# Nanobody substitutions against a Leptospira regulatory protein

The target is a predicted sensory transduction regulatory protein from Leptospira, possibly one domain of it.

Target sequence: MKDILIVEDNAIVAIHLRMFLEINGYKVVGKFAKGLEAISFIESRIPDLILMDIMLDDEINGIDIVRMIRAFTQVPVIFMSALTDQETFDQLEKLSNIKLAKKPFVEDTLLQMIQSVTNS

Starting nanobody, numbered sequentially: DVQLQESGGGLVQAGGSLRLSCAASGSILSLIYVGWWRQAPGKEREFVARIIGRGIIKLADSVKGRFTISIDSAENTLALQMNRLKPEDTAVYYCFAFDDGYYWGQGTQVTVSS

The predicted pose of the binder on its target:
């Protein structure tokens, strides 16, 4: 069973993602609205996958968090975004072991993406 | 860009104290994340303590109440005060920083004898 961390500031989206993942056989080991909470969790425990909202409700966005944690882990990250401009694409291209999921999610497409980075 | 140099490691008996320092080549107060990680032989690096911004402090559960992390802005250093040391604290201690990129120091050995 793969351990998944959710970082999403919209509580309704976060609850839906947790239910969707749990129904599909994944374990949600954390669900946080703020980047500082996510950093604190990752400092103590590396999950098998992170679902990371790019825009978070604090001073450190999702891209910065992943930039930082690449110092000590290559854990796969699926970024979640409603809109992605060229500047954001350019930032994402510099990161290793990431994928981008557009909001709103098509559940089968998201599940295939999750399976592709957690299959082992 | 940022160079980090640790000092203050050594051999100490269990129950003793050490103070580690990390000197930065640029202003330490300008860094988003500064902290200490450690690596025991045969293990992965593990989190010890950090400061985010200029005051959001976290310590690992295993060191709470024994270790204190601080910034000395006058000396431009990050400090780790380690009290009541245990043999399981034996490791190479690394200074770590992040702003636009991440930076590791070379490490300083801490050995705690029983």
């Amino acid at each position: 069973m793969k351990d998944i961390l959710i970082v999403e500031d919209n509580a309704i989206v976060a609850i839906h993602l947790r239910m969707f993942l749990e129904i599909n056989g994944y374990k949600v080991v954390g669900k946080f609205a703020k980047g500082l909470e996510a950093i604190s969790f990752i400092e103590s425990r590396i999950p098998d996958l992170i679902l990371m909202d790019i825009m978070l409700d604090d001073e450190i966005n999702g891209i910065d968090i992943v930039r930082m944690i690449r110092a000590f882990t290559q854990v796969p990250v699926i970024f979640m975004s409603a809109l992605t401009d060229q500047e954001t694409f350019d930032q994402l291209e510099k990161l290793s072991n990431i994928k981008l999921a557009k909001k709103p999610f098509v559940e089968d497409t998201l599940l295939q993406m999750i399976q592709s980075v957690t299959n082992s | 860009d940022v160079q980090l140099q640790e000092s203050g490691g050594g051999l100490v008996q269990a129950g003793g104290s050490l103070r580690l320092s990390c000197a930065a080549s640029g202003s330490i107060l300008s860094l988003i994340y500064v902290g200490w990680w450690r690596q025991a032989p045969g293990k992965e690096r593990e989190f010890v303590a950090r400061i985010i911004g200029r005051g959001i402090i976290k310590l690992a559960d295993s060191v709470k109440g024994r270790f204190t992390i601080s910034i000395d802005s006058a000396e431009n250093t990050l400090a780790l005060q380690m009290n009541r040391l245990k043999p399981e604290d034996t490791a190479v201690y690394y200074c770590f920083a992040f702003d636009d990129g991440y930076y590791w120091g070379q490490g300083t050995q801490v050995t705690v004898s029983s």

All structures and outcomes here are computed predictions, with no laboratory measurement behind them.

## Around the target's Glu43

What does Y33K/R50H do to the starting design?

Prediction: The modelled interface deteriorates sharply, and no reliable pose emerges. Originally, the binder's Tyr33 (CDR1) hydrogen-bonds to target Glu43 and rests against Met68, while its Arg50 (CDR2) forms a salt bridge with Glu43 and a hydrogen bond to Ser40. Lysine lacks the ring, and the shorter, mostly neutral histidine probably cannot replace the salt bridge.

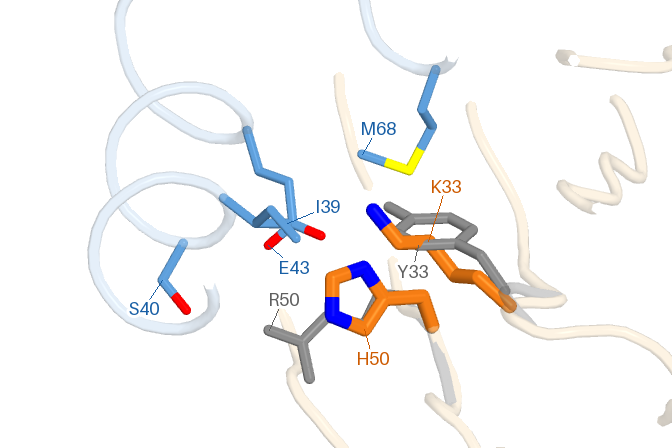
Y33K/R50H overlaid on the earlier pose, with old side chains gray, new ones orange and target Ile39, Ser40, Glu43 and Met68 blue. Only one of the repeated predictions is pictured each time, with dashes for its possible hydrogen bonds; some don't hold up in repeat predictions, and the text doesn't count them.

How does I32V/Y33T/I56R/D100S fare?

Prediction: Computed binding goes far down, leaving the placement uncertain. The binder's Ile32 has no steady contact, and its Ile56 and Asp100 only graze target Leu36 and Arg67, respectively. Shortening binder Tyr33 to threonine is therefore the likeliest cause, though it is not isolated.

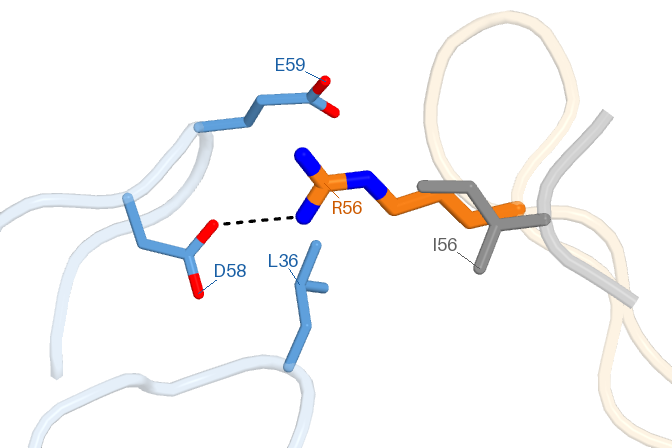
I56R near target Leu36, Asp58 and Glu59.

## CDR3 and the helix around target Met68

What follows from I56M/Y102R?

Prediction: The pair is predicted to be very harmful, with no dependable pose. The binder's Ile56 is peripheral, but its Tyr102 in CDR3 lies against target Arg70 and Ala71. An arginine there may be repelled by the target's nearby positive charges.

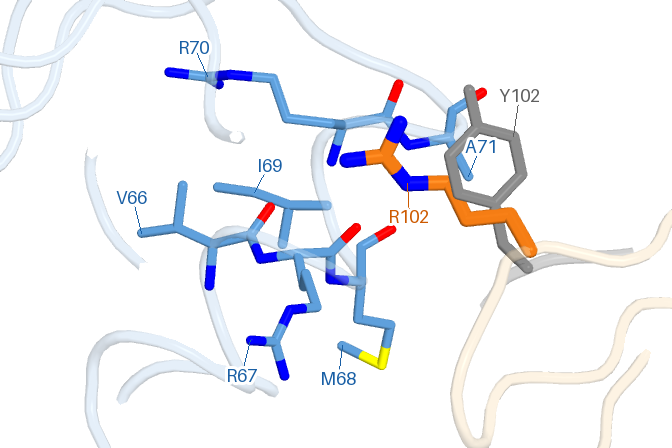
Y102R overlaid on the earlier pose, near target Arg67, Arg70 and Ala71.

What happens with F98P/Y102I?

Prediction: Predicted affinity falls steeply, and the model cannot settle on a complex. This mutant removes binder Tyr102 along with Phe98, whose ring covers target Arg67 and Met68. Proline offers less surface and may also distort CDR3.

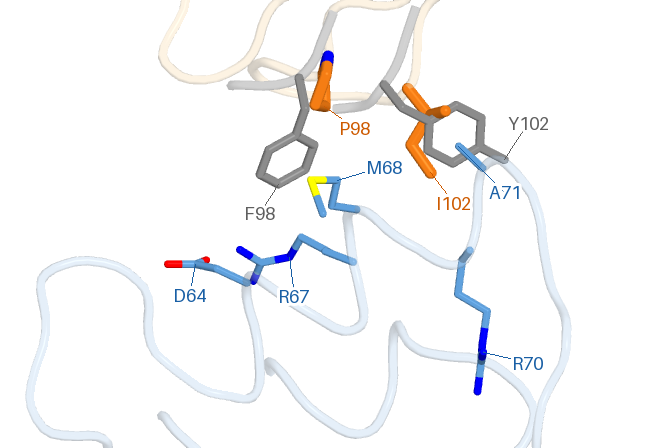
F98P/Y102I overlaid on the earlier pose, near target Arg67, Met68, Arg70 and Ala71.

Where does R50H/F98M/D100W/Y102M lead?

Prediction: Predicted binding is much weaker, without a trustworthy pose. Flexible methionines replace the binder's rings on the target helix, bulky tryptophan enters near target Arg67, and binder Arg50 is gone. Any of these could contribute.

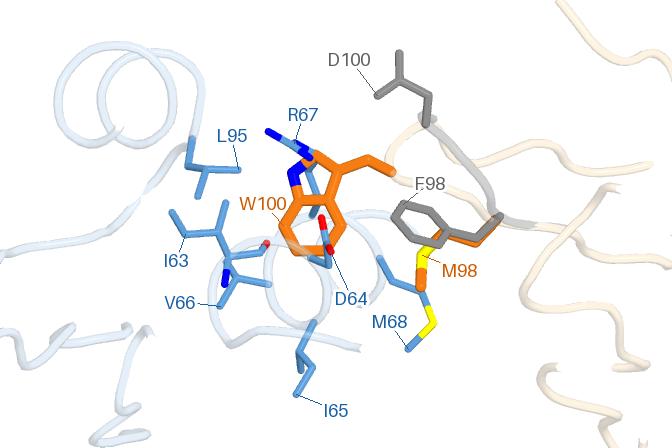
F98M/D100W overlaid on the earlier pose, near target Asp64, Arg67 and Met68.

What is the effect of R50L/F96Y/D100L/Y102F?

Prediction: The modelled interface deteriorates badly, and no clear pose remains. Leucine at binder position 50 cannot pair with target Glu43. Tyrosine also adds a hydroxyl where binder Phe96 meets the nonpolar target residues Met68 and Ala71, which may be costly.

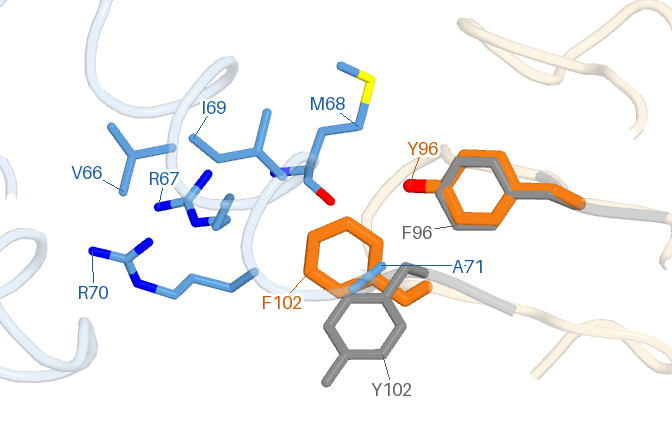
F96Y/Y102F overlaid on the earlier pose, near target Met68, Arg70 and Ala71.

How does the design respond to R50H/F98E?

Prediction: Computed binding goes down heavily, with no convincing placement. Glutamate at binder position 98 might attract target Arg67, but it is a poor cover for Met68 and could be repelled by Asp64. The loss of binder Arg50 may matter as much.

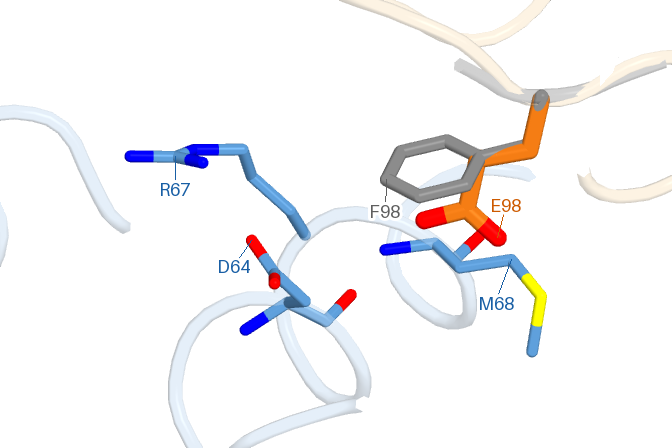
F98E overlaid on the earlier pose, near target Asp64, Arg67 and Met68.

## Polar contacts across both target helices

What comes of Y33F/I56P?

Prediction: Predicted affinity falls a long way, and the pose is unresolved. Phenylalanine keeps the ring of binder Tyr33 but lacks the hydroxyl that bonds to target Glu43. Proline could also reshape CDR2.

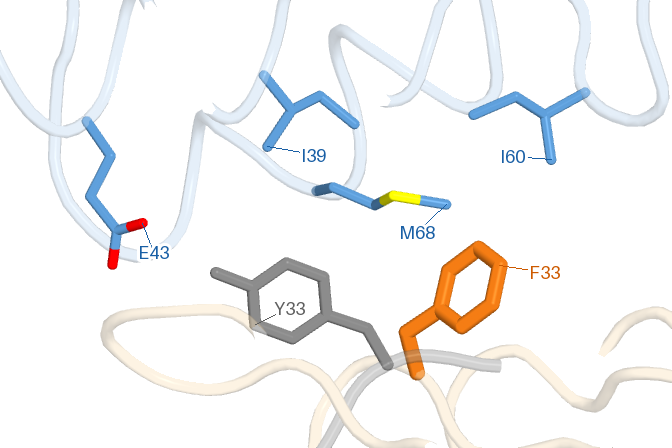
Y33F near target Ile39, Glu43, Ile60 and Met68.

What does K58R/Y102N change?

Prediction: The modelled interface improves, making this mutant the best design so far. In CDR2, binder Arg58 repeats the lysine's contacts: a salt bridge to target Glu43 and hydrogen bonds to Ser44 and the Ser40 backbone. Binder Asn102 gives up target Arg70 but hydrogen-bonds to the Arg67 backbone and sits against Met68 and Ala71. Binder Trp104 loses its hydrogen bond to the target's Ala71 backbone. The small amide may fit the helix more closely, but neither substitution is tested alone.

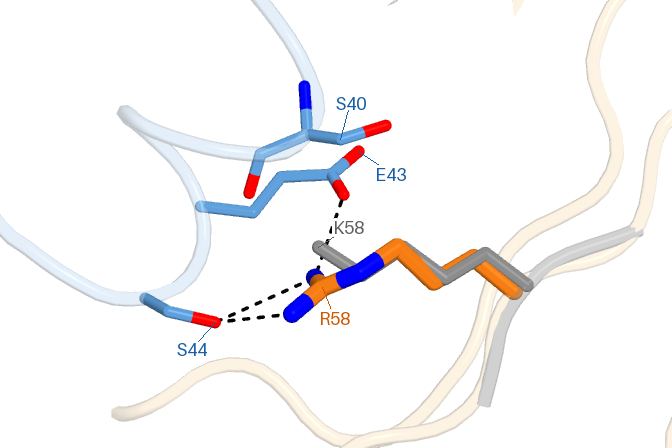
K58R near target Ser40, Glu43 and Ser44.

With K58R/Y102N carried forward, what does Y33F/I52F do?

Prediction: Predicted binding is far weaker. Binder Phe33 touches target Leu36, Ile39 and Met68 but no longer bonds to Glu43, while binder position 52 moves from target Ile39 to Leu36. Nonpolar contact apparently does not make up for the missing hydrogen bond, although the larger Phe52 may share the blame.

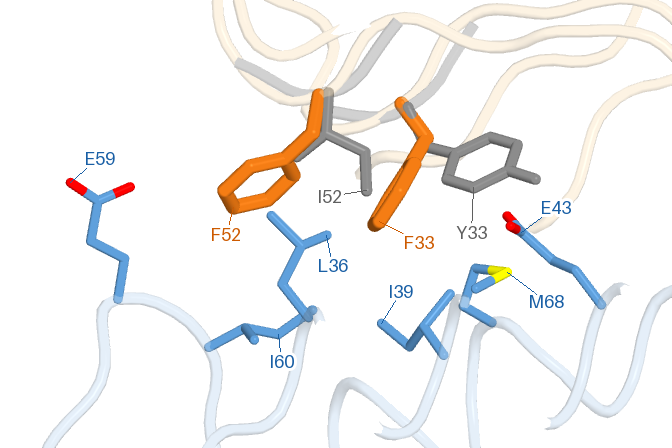
Y33F/I52F near target Leu36, Ile39, Glu43 and Met68.

What is the result of F98W/N102I?

Prediction: These substitutions are predicted to be highly harmful, leaving no credible pose. Binder Phe98 now fits against target Asp64, Arg67 and Met68, where tryptophan may be too large. Isoleucine at binder position 102 has no amide to bond with the target backbone.

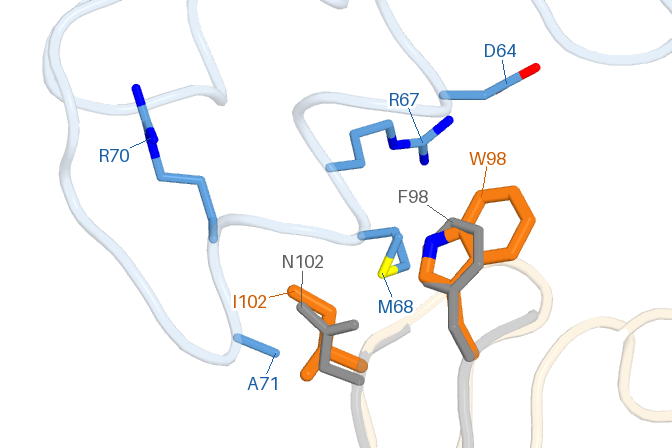
F98W/N102I near target Asp64, Arg67, Met68 and Ala71.

How does R50T/I52M compare with the best design so far?

Prediction: Computed binding goes down drastically, and the binder's position is uncertain. Methionine preserves the nonpolar character of binder Ile52, which touches target Ile39. Threonine lacks the charge and reach that binder Arg50 brings to target Glu43 and Ser40, making it the likelier culprit.

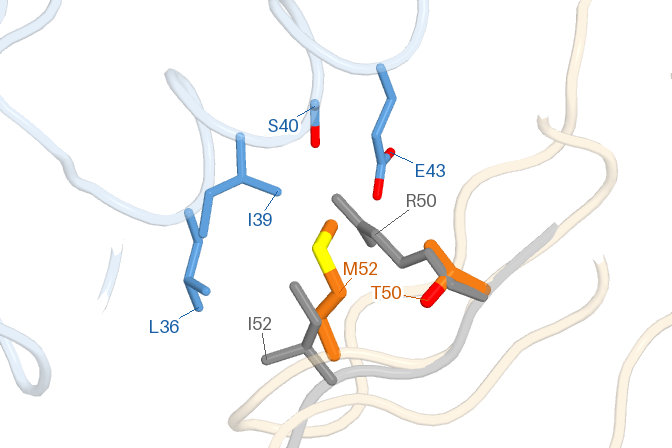
R50T/I52M near target Leu36, Ile39, Ser40 and Glu43.

What about Y33M/R50I/F98L/D100Y?

Prediction: The modelled interface deteriorates severely, with no reliable arrangement. Binder positions 33 and 50 both lose the groups that bond to target Glu43, and position 98 loses its ring. Binder Asp100 now bonds to target Arg67 through its backbone, so the effect of tyrosine there is unclear.

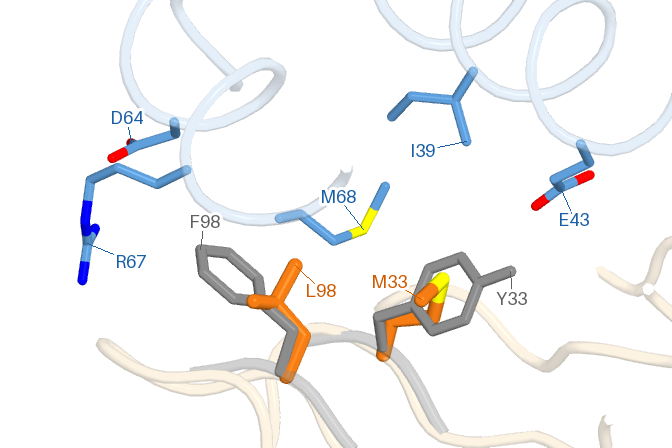
Y33M/F98L overlaid on the earlier pose, near target Ile39, Glu43, Arg67 and Met68.

## The rim and the target loop at Glu59 and Ile60

What does I32F/D100G bring?

Prediction: Predicted affinity rises, and this mutant becomes the best design so far. In CDR1, binder Phe32 reaches target Ile60, whereas the isoleucine had no steady partner. Binder Gly100 only brushes target Arg67, losing the backbone hydrogen bond, and binder Ile52 leaves target Ile39. The new hydrophobic contact plausibly outweighs these losses, though glycine's flexibility may also help.

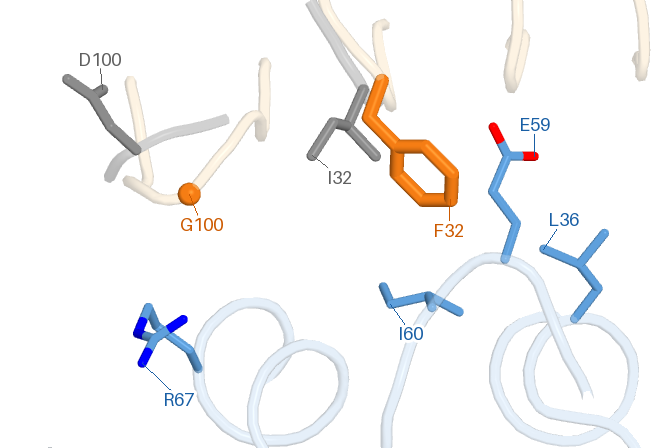
I32F/D100G near target Leu36, Glu59, Ile60 and Arg67.

With I32F/D100G also kept, what follows from R58K/N102E?

Prediction: Predicted binding is much weaker. Binder Lys58 still engages target Ser40, Glu43 and Ser44, but binder Glu102 retains only target Ala71. Binder Arg50 loses its bond to target Ser40 and binder Phe98 leaves target Asp64, although binder Gly100 gains a backbone bond to target Arg67. Glutamate is the stronger suspect, since it cannot donate the hydrogen bond that asparagine offers a backbone carbonyl.

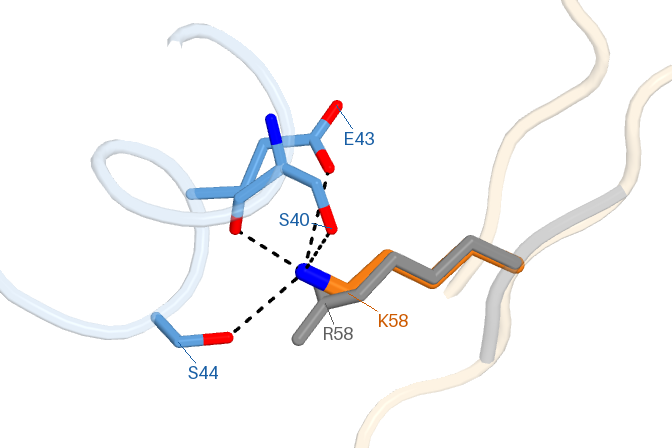
R58K near target Ser40, Glu43 and Ser44.

How does V34I/G53L/G55R/D99K turn out?

Prediction: The combination is predicted to be helpful and is kept. In CDR2, binder Leu53 leans on target Glu59, which the glycine did not steadily touch, and binder Phe32 adds target Ile39. Binder positions 34, 55 and 99 have no lasting target contact before or after, so contacts do not explain any part they play. Broader packing at the rim may account for the gain.

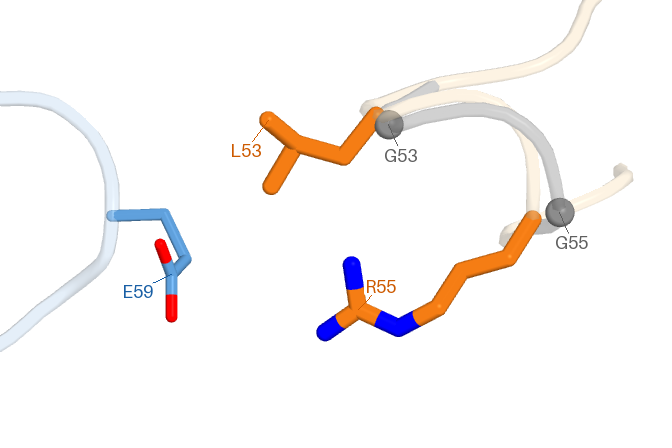
G53L/G55R near target Glu59.

## The interface as a whole

The best design overall carries I32F/V34I/G53L/G55R/K58R/D99K/D100G/Y102N. Its modelled interface is confident, and predicted binding is far stronger than at the start.

Final sequence: DVQLQESGGGLVQAGGSLRLSCAASGSILSLFYIGWWRQAPGKEREFVARIILRRIIRLADSVKGRFTISIDSAENTLALQMNRLKPEDTAVYYCFAFKGGNYWGQGTQVTVSS

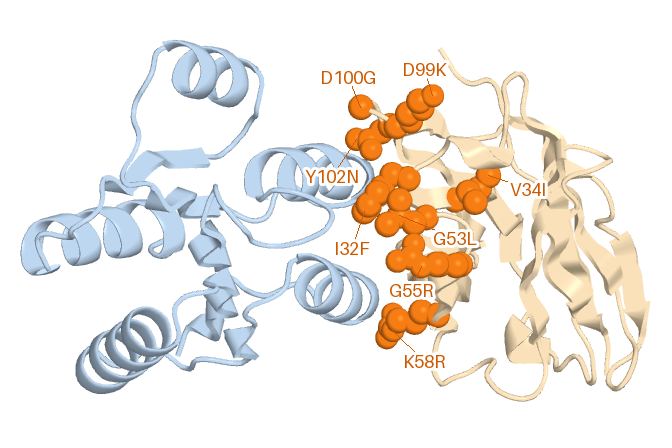
The final complex, with the target pale blue, the binder pale orange and side chains that differ from the start as orange spheres.

The predictions favor surrounding target Glu43 with a hydrogen-bonding tyrosine at binder position 33 and long, positive side chains at 50 and 58, with arginine at both in the best design. The binder's framework residues Trp37 and Phe47 flank this glutamate.

Along the target helix bearing Arg67, Met68 and Ala71, they favor phenylalanines at binder positions 96 and 98, Trp104 beside them, and a small amide at 102 that can bond to the target backbone. At the rim, they favor hydrophobic side chains at binder positions 32, 52 and 53, covering target Leu36, Ile39, Glu59 and Ile60.

They argue against replacing binder Tyr33, Arg50 or Phe98, or putting a charge at 102, since every such mutant has much weaker predicted binding. Because substitutions always come in groups, each preference remains an inference.